User: The target is single-stranded DNA-binding protein from Salmonella enterica.

Target sequence: MKRMAAQITAYGLLVEEPQTKTARNGAKMAVSRLAVYLPCDSSRNGQTTLWLSLVAFGEQADTLTGHRKGDVIIVSGGMRSARRRGKNGKVIRGYQVSADIIEPYRATGTQEATAQA

Starting nanobody: QLQLQESGPGLVKPSETLSLTCTVSGGSVSSRDYLWGWIRQPPGKGLEWIGHISYRGATIYNPSLENRVTISVDTSKNQFSLKLSSVTAADTAVYYCARAALSNLDNLHRGQGTLVTVSS

Folding the sequences together gives this model.
Amino acid sequence: MKRMAAQITAYGLLVEEPQTKTARNGAKMAVSRLAVYLPCDSSRNGQTTLWLSLVAFGEQADTLTGHRKGDVIIVSGGMRSARRRGKNGKVIRGYQVSADIIEPYRATGTQEATAQA
Amino acid sequence: QLQLQESGPGLVKPSETLSLTCTVSGGSVSSRDYLWGWIRQPPGKGLEWIGHISYRGATIYNPSLENRVTISVDTSKNQFSLKLSSVTAADTAVYYCARAALSNLDNLHRGQGTLVTVSS
């Protein structure tokens, strides 16, 4: 049985530098934000963006802070609704992922090129 | 004022590699605030995003194309490029280069577009 919250596996772009934090219980924690491109043929530019706040604990926090804004990573974890303050001071509703798995992503681009016809 | 200008051959033979360059003026391809990328529109169809590259060289490609696509940057010429290998007639499209702001990835600045035809 999966956990109660939605579970997501996605790769996307880190749009903020990861920052180390300390959780209320003293545990090591890190935060960042991920932009996931979703193909969408009905949109103006053929895609739309899913914005995810990332949180990671313990060893996963160390992994996250080893990355930089502008990196592409793979994350997997439970997803929940979360609130954040927008740039105009208004509270906006978003999504947060507790990253249980964080891996680097590197598209090869040409690995199967010669097999296409 | 930002300008994006596509260049490259308008005709490519099947099985060869489509290669396009985007020249950027009024901005820098090294900017930490932007992604640089490509979208295309096949005749009579909607827009299809191809991919983007960050200032750190990290790429995200449309999964339908990722095994054939390379996007790269030449900072000395303030250019970025697209290579799409093993083309077929299905790759005939108008190709646009684009800049996306990291703060708002849905807000694209596009070039004028260039038609690339894949034909014998």
């Amino acid at each position: 049985m999966k956990r109660m919250a939605a579970q997501i596996t996605a790769y996307g772009l880190l749009v903020e530098e990861p920052q180390t934090k300390t959780a209320r219980n003293g545990a090591k924690m890190a935060v960042s934000r991920l932009a996931v491109y979703l193909p969408c043929d009905s949109s103006r530019n053929g895609q739309t963006t899913l914005w995810l706040s990332l949180v990671a604990f313990g060893e996963q926090a160390d992994t996250l802070t080893g990355h930089r804004k502008g990196d592409v990573i793979i994350v997997s974890g439970g997803m929940r609704s979360a609130r954040r303050r927008g740039k105009n001071g208004k509270v906006i509703r978003g999504y947060q992922v507790s990253a249980d798995i964080i891996e680097p992503y590197r598209a090869t681009g040409t690995q199967e090129a010669t097999a296409q016809a | 004022q930002l300008q994006l200008q596509e260049s490259g051959p308008g005709l490519v033979k099947p099985s060869e590699t489509l290669s396009l360059t985007c020249t950027v003026s009024g901005g820098s391809v090294s900017s930490r605030d932007y992604l640089w990328g490509w979208i295309r529109q096949p005749p009579g169809k909607g827009l299809e995003w191809i991919g983007h590259i960050s200032y750190r060289g990290a790429t995200i490609y449309n999964p339908s194309l990722e095994n054939r696509v390379t996007i790269s940057v030449d900072t000395s010429k303030n250019q970025f490029s697209l290579k799409l290998s093993s083309v077929t007639a299905a790759d005939t499209a108008v190709y646009y280069c684009a800049r996306a702001a990291l703060s708002n990835l849905d807000n694209l600045h596009r070039g004028q577009g260039t038609l690339v035809t894949v034909s014998s």

Model: Every structure and binding outcome here is computed, not measured.

User: The binder's Leu102, in CDR3, rests against target Leu13. What is the predicted net effect of L102M on binding?

Model: A predicted net gain. Met102 keeps that contact and also reaches target Lys69, probably because it is longer and more flexible. This variant becomes the template, the design that further edits are made on and compared with.

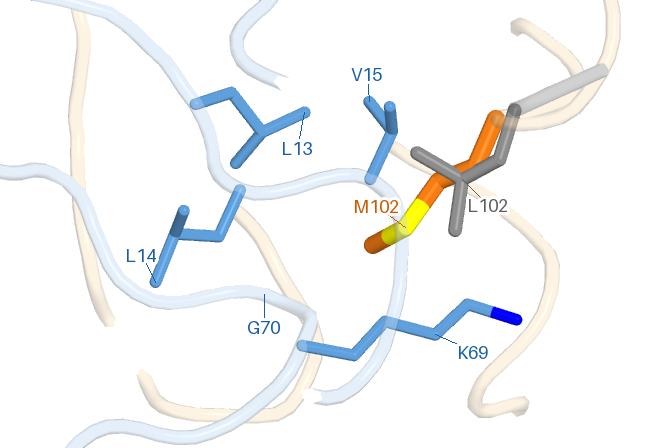
L102M, with the old side chain gray, the new one orange, and target residues including Leu13, Val15 and Lys69 blue. Only one of the repeated predictions is pictured each time, with dashes for its possible hydrogen bonds; the description keeps to bonds found in a majority of the models.

User: In CDR2, Arg56 forms a salt bridge with target Asp71, beside Arg68. In CDR3, Asp106 grazes target Asn45 and Gln47. Does R56E with D106Y disrupt association?

Model: Yes, predicted association is severely disrupted. No reliable pose emerges, so contacts cannot apportion the blame, though Glu56 might repel the target's Asp71.

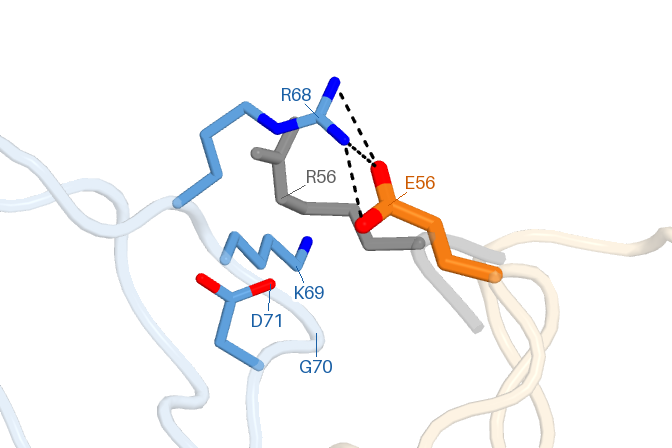
R56E beside target Arg68 and Asp71.

User: CDR3's Leu105 lies against target Tyr37 and Trp51. Is binding lost with L105P?

Model: No, predicted binding improves. Pro105 keeps both aromatic partners and adds target Thr49, while binder Leu35 and Trp49 pick up target Tyr37 and Pro39, respectively. The compact ring may stiffen the loop in a shape that fits. L105P joins the template.

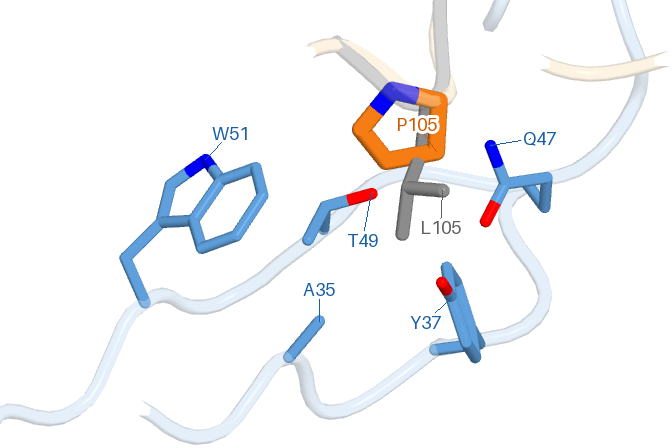
L105P beside target Tyr37, Thr49 and Trp51.

User: CDR2's Tyr55 touches target Lys69 and hydrogen-bonds to its backbone, and CDR3's Leu108 contacts target Asn45. Do Y55H and L108A make a weaker binder?

Model: Not weaker; predicted to be stronger, in fact. His55 keeps the hydrogen bond, while Ala108 only skims the target. Binder Ile39 now meets target Asn45, and binder Asp106 trades a bond to target Arg44 for contacts with Thr48 and the Thr49 backbone. Smaller side chains may allow closer seating, but neither edit can be credited alone. Both enter the template.

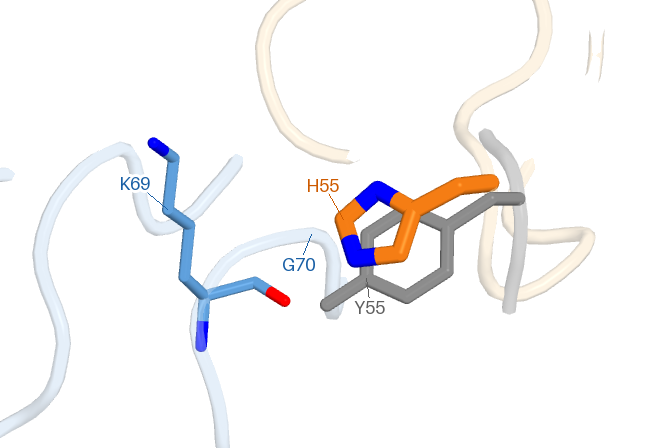
Y55H beside target Lys69 and Gly70.

User: The backbone of CDR2's Thr59 hydrogen-bonds to target Tyr11. What is the net effect of T59S?

Model: Essentially none is predicted. Ser59 loses that bond, but binder Tyr61 reaches target Ala107 and binder Glu66 bonds to target Tyr105, possibly compensating. The template keeps Thr59.

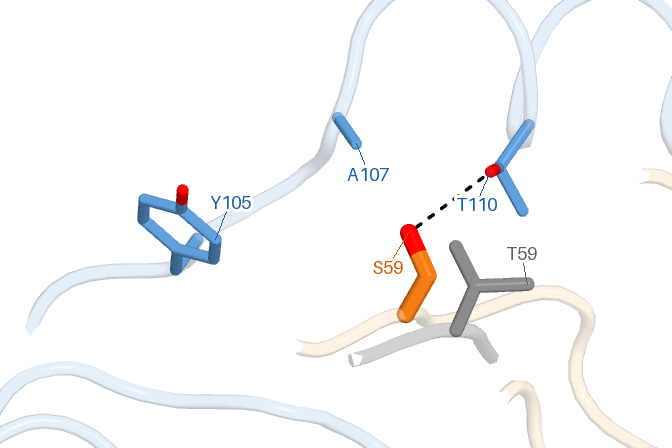
T59S beside target Tyr105, Ala107 and Thr110.

User: CDR1's Asp33 forms a salt bridge with target Lys69, and binder Asp106 hydrogen-bonds to target Asn45, Gln47 and Thr49. Does D33Y with D106N disrupt association?

Model: Yes, modelled association weakens. Asn106 preserves the hydrogen bonds, whereas Tyr33 hardly reaches Lys69. The missing salt bridge is the likelier cause, although the edits are not separated.

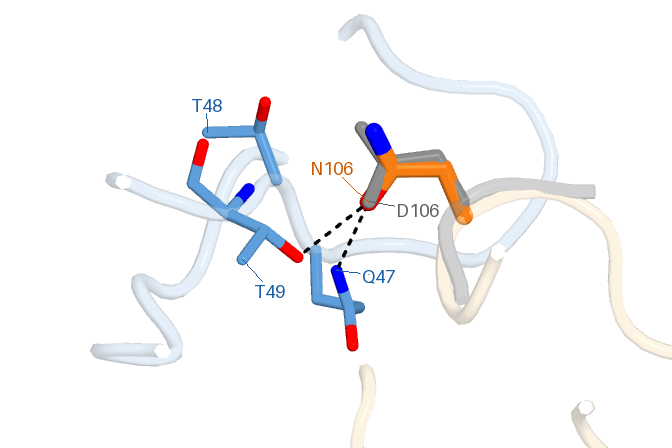
D106N beside target Gln47, Thr48 and Thr49.

User: CDR2's Ala58 sits against target Asp71 and Val72, and binder Met102 against target Leu13, Val15 and Lys69. Is binding lost with A58F plus M102Y?

Model: Yes, predicted binding declines. Both rings keep those partners, and Tyr102 adds target Gly70, but binder Asp33 and His55 lose their polar links to target Lys69. The added bulk may unsettle the fit around that loop.

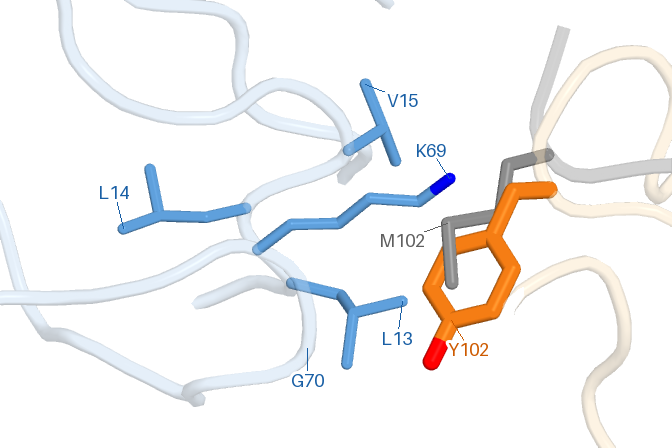
M102Y beside target Leu13, Val15, Lys69 and Gly70.

User: Binder Arg56 lies along target Arg68 and Gly70 while pairing with Asp71. Would R56Y make a weaker binder?

Model: Yes, a far weaker one in the predictions. Tyr56 hydrogen-bonds to Asp71 but cannot form the salt bridge, and binder His55 loses its bond to target Lys69. Neutral hydrogen bonds seem a poor substitute for the charge pair.

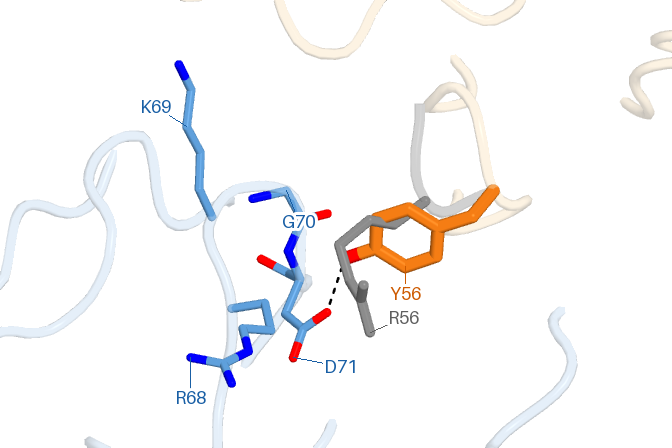
R56Y beside target Arg68, Gly70 and Asp71.

User: What is the net effect of A58R, where the binder's alanine touches target Asp71 and Val72?

Model: No net effect is predicted. Arg58 keeps both contacts and adds a salt bridge to Asp71, perhaps worth little because binder Arg56 already pairs with that acid. The template retains Ala58.

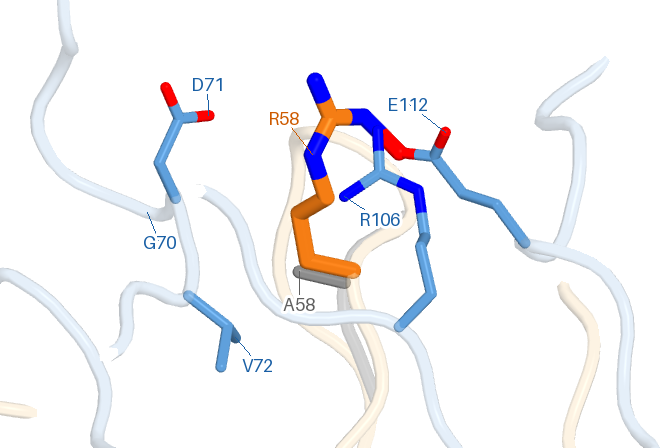
A58R beside target Asp71 and Val72.

User: Does R56W, replacing the arginine paired with target Asp71, disrupt association?

Model: Yes, computed association suffers greatly. Trp56 contacts only target Arg68, and binder Ser54 and His55 lose contacts with target Gly70 and Lys69. A large, uncharged ring apparently cannot hold CDR2 in place here.

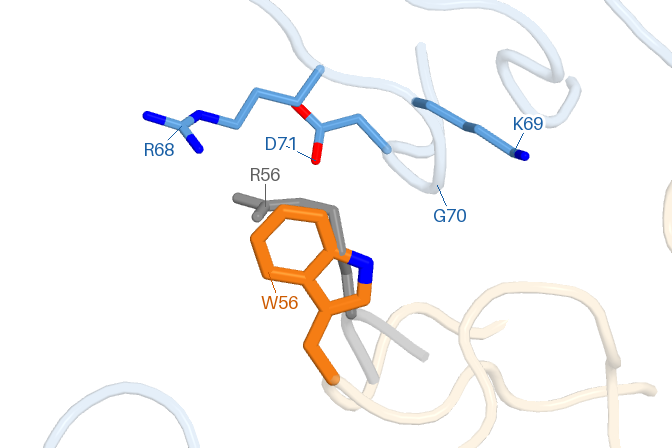
R56W beside target Arg68, Gly70 and Asp71.

User: R56K puts lysine in place of that same partner of target Asp71. Is binding lost?

Model: Yes, predicted binding declines, though less than with the aromatics. Lys56 keeps the same partners and the salt bridge, so the contacts do not explain the drop. Arginine's broad, flat charged group may simply fit better.

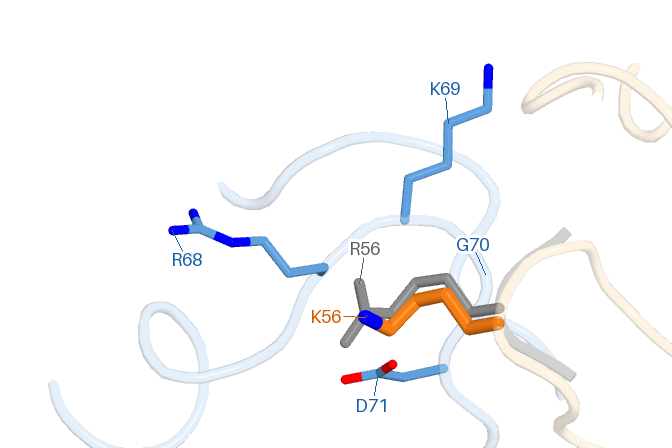
R56K beside target Arg68, Gly70 and Asp71.

User: CDR1's Arg32 pairs with target Glu17, and its backbone bonds to the similarly charged target Lys69. Could you tell me whether R32E weakens the binder?

Model: It is not weaker, just about equivalent in the predictions. Glu32 gives up both links and merely brushes Lys69. Relief of charge repulsion may offset the loss. The template keeps Arg32.

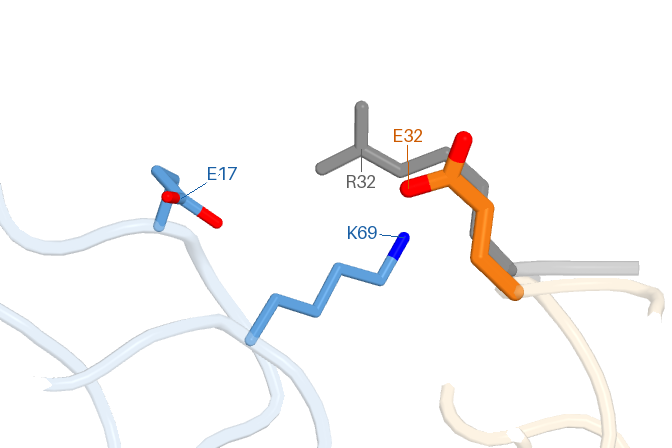
R32E beside target Glu17 and Lys69.

User: Binder Asp106 touches target Thr48 and hydrogen-bonds to Asn45, Gln47 and Thr49. What is the net effect of D106L?

Model: A net loss in predicted binding. Leu106 finds no lasting contact, and framework residues Leu47 and Arg110 lose contacts with target Asn45 and Arg44. This polar stretch probably needs a side chain that can hydrogen-bond.

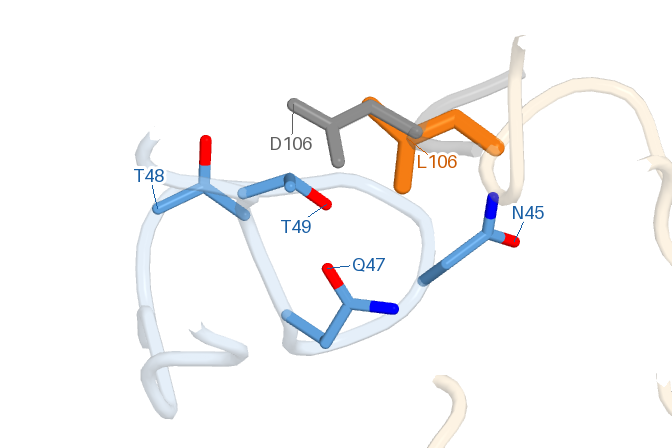
D106L beside target Asn45, Gln47, Thr48 and Thr49.

User: CDR2's Ile60 nestles among target Tyr11, Gly12, Leu13, Tyr37 and Val72. Does I60W disrupt association?

Model: Yes, predicted association falls sharply. Trp60 touches only the tyrosines, and binder Asp106 loses its bond to target Gln47. Tryptophan is probably too large to settle into this hydrophobic patch.

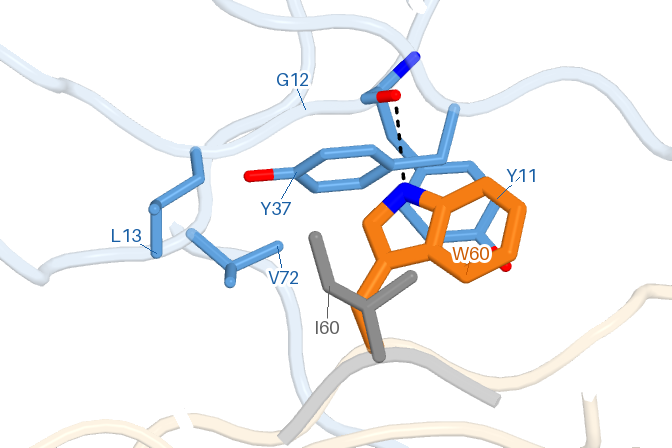
I60W among target Tyr11, Gly12, Leu13, Tyr37 and Val72.

User: In CDR3, Met102 covers target Leu13, Val15 and Lys69, while Ser103 lightly touches target Trp51 and Lys87. Is binding lost with M102D plus S103A?

Model: Yes, predicted binding drops steeply, leaving no dependable pose to inspect. Placing a charge against leucine and valine is a plausible cause, but a contribution from S103A cannot be excluded.

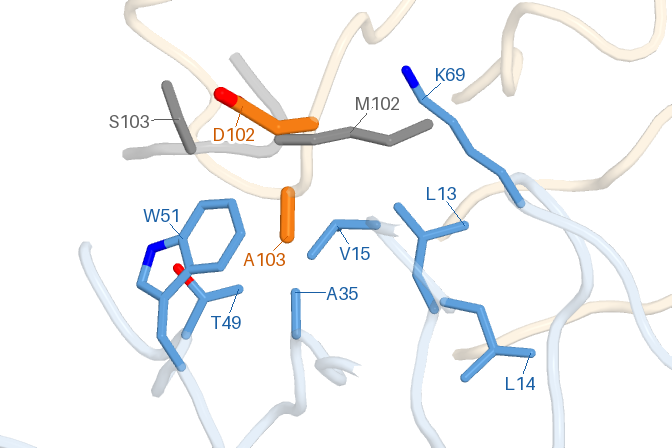
M102D and S103A beside target Leu13, Val15, Trp51 and Lys69.

User: Does S103M, at that serine on the fringe of target Trp51 and Lys87, make a weaker binder?

Model: Not weaker; the prediction is about the same. Met103 reaches target Val15, and binder His52 and Ala108 gain hydrogen bonds to target Gln47 and Asn45. The contacts do not explain why this brings no benefit. Ser103 stays.

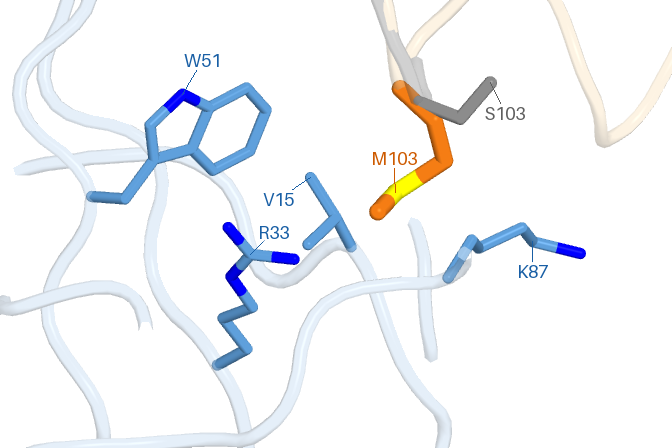
S103M beside target Val15, Trp51 and Lys87.

User: Binder Asp33 pairs with target Lys69, and binder Pro105 meets target Tyr37, Thr49 and Trp51. What is the net effect of D33R with P105L?

Model: A predicted net loss. Arg33 makes no stable contact and may be repelled by Lys69. Leu105 keeps the aromatics and gains a backbone bond to target Gln47, but leaves Thr49. Leucine already ranks below proline here, so the charge reversal need not be responsible.

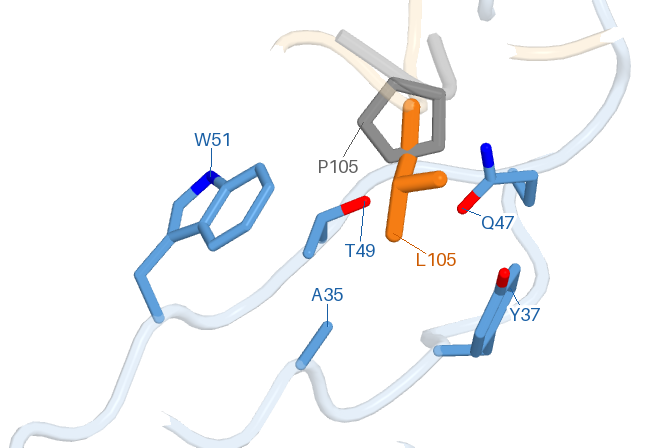
P105L beside target Tyr37, Gln47, Thr49 and Trp51.

User: CDR2's Ser54 hydrogen-bonds to the backbone of target Gly70, and binder Ala58 touches target Asp71 and Val72. Does S54A with A58L disrupt association?

Model: Yes, modelled association is badly disrupted. Ala54 lacks the hydroxyl and loses the bond, Leu58 loses Val72, and binder His55 no longer bonds to target Lys69. Since position 58 tolerates arginine, the missing hydroxyl is a reasonable suspect, though branched leucine may also fit poorly.

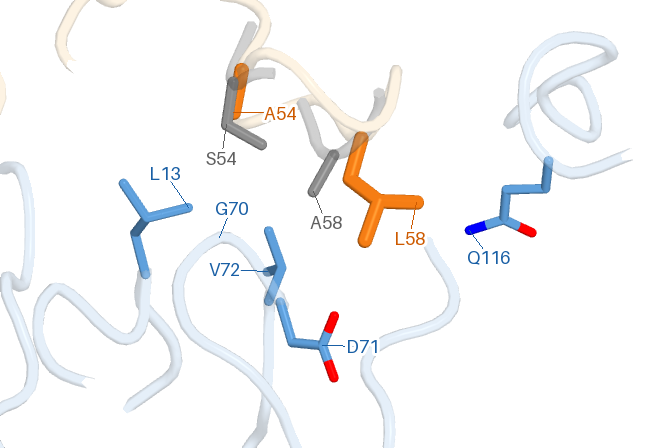
S54A and A58L beside target Gly70, Asp71 and Val72.

User: Is binding lost with S54R alone, replacing the serine bonded to target Gly70?

Model: Yes, predicted binding declines. Arg54 still touches Gly70 but makes no hydrogen bond to it. In CDR1, Arg32 and Asp33 lose their salt bridges and Leu35 leaves target Leu13, suggesting that the long side chain displaces the neighboring loop.

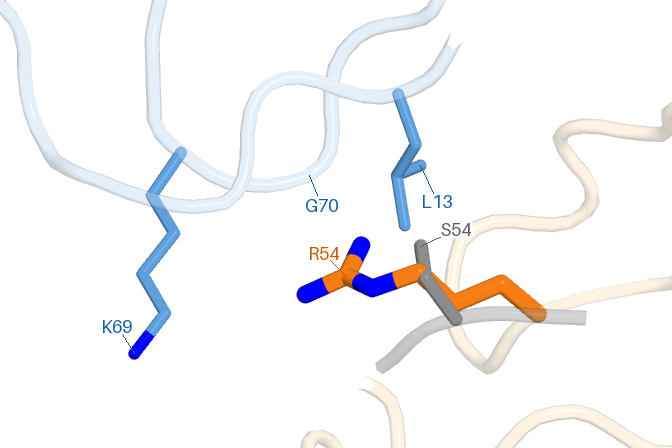
S54R beside target Leu13, Lys69 and Gly70.

User: Which design ranks highest overall?

Model: The template carrying Y55H, L102M, L105P and L108A, which is predicted to bind far better than the start.

Its sequence: QLQLQESGPGLVKPSETLSLTCTVSGGSVSSRDYLWGWIRQPPGKGLEWIGHISHRGATIYNPSLENRVTISVDTSKNQFSLKLSSVTAADTAVYYCARAAMSNPDNAHRGQGTLVTVSS

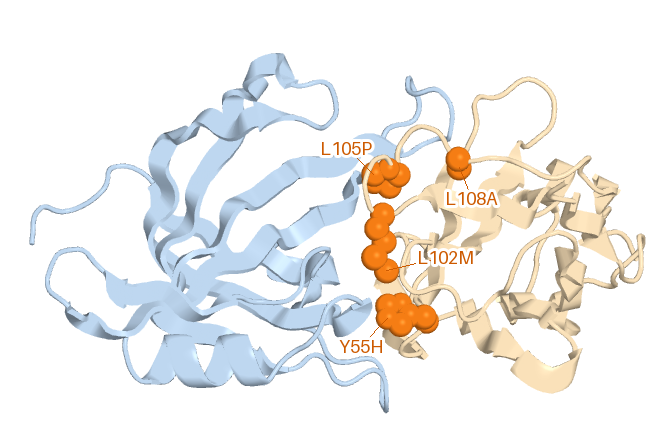
The final complex, with the target pale blue, the binder pale orange, and side chains that differ from the start as orange spheres.

User: What does this target want from a binder?

Model: The predictions favor well-fitted hydrophobic side chains flanked by polar anchors. On the binder, that means Ile60 in the patch around target Leu13, Tyr37 and Val72, flexible Met102 across target Leu13, Val15 and Lys69, and compact Pro105 against target Tyr37, Thr49 and Trp51.

Along the target's Lys69 to Asp71 stretch, they favor binder Arg56 for its salt bridge, small Ser54 and His55 for hydrogen bonds to the backbone, and probably an acid at position 33. The target's Asn45 to Thr49 stretch suits a hydrogen-bonding side chain such as binder Asp106. Nearby Ala108 is supported only together with His55.

They disfavor replacing Arg56, especially with an aromatic, and placing tryptophan at binder position 60, arginine at 54 or leucine at 106. Binder positions 32, 58, 59 and 103 each tolerate a substitution without predicted gain, even where it adds contacts.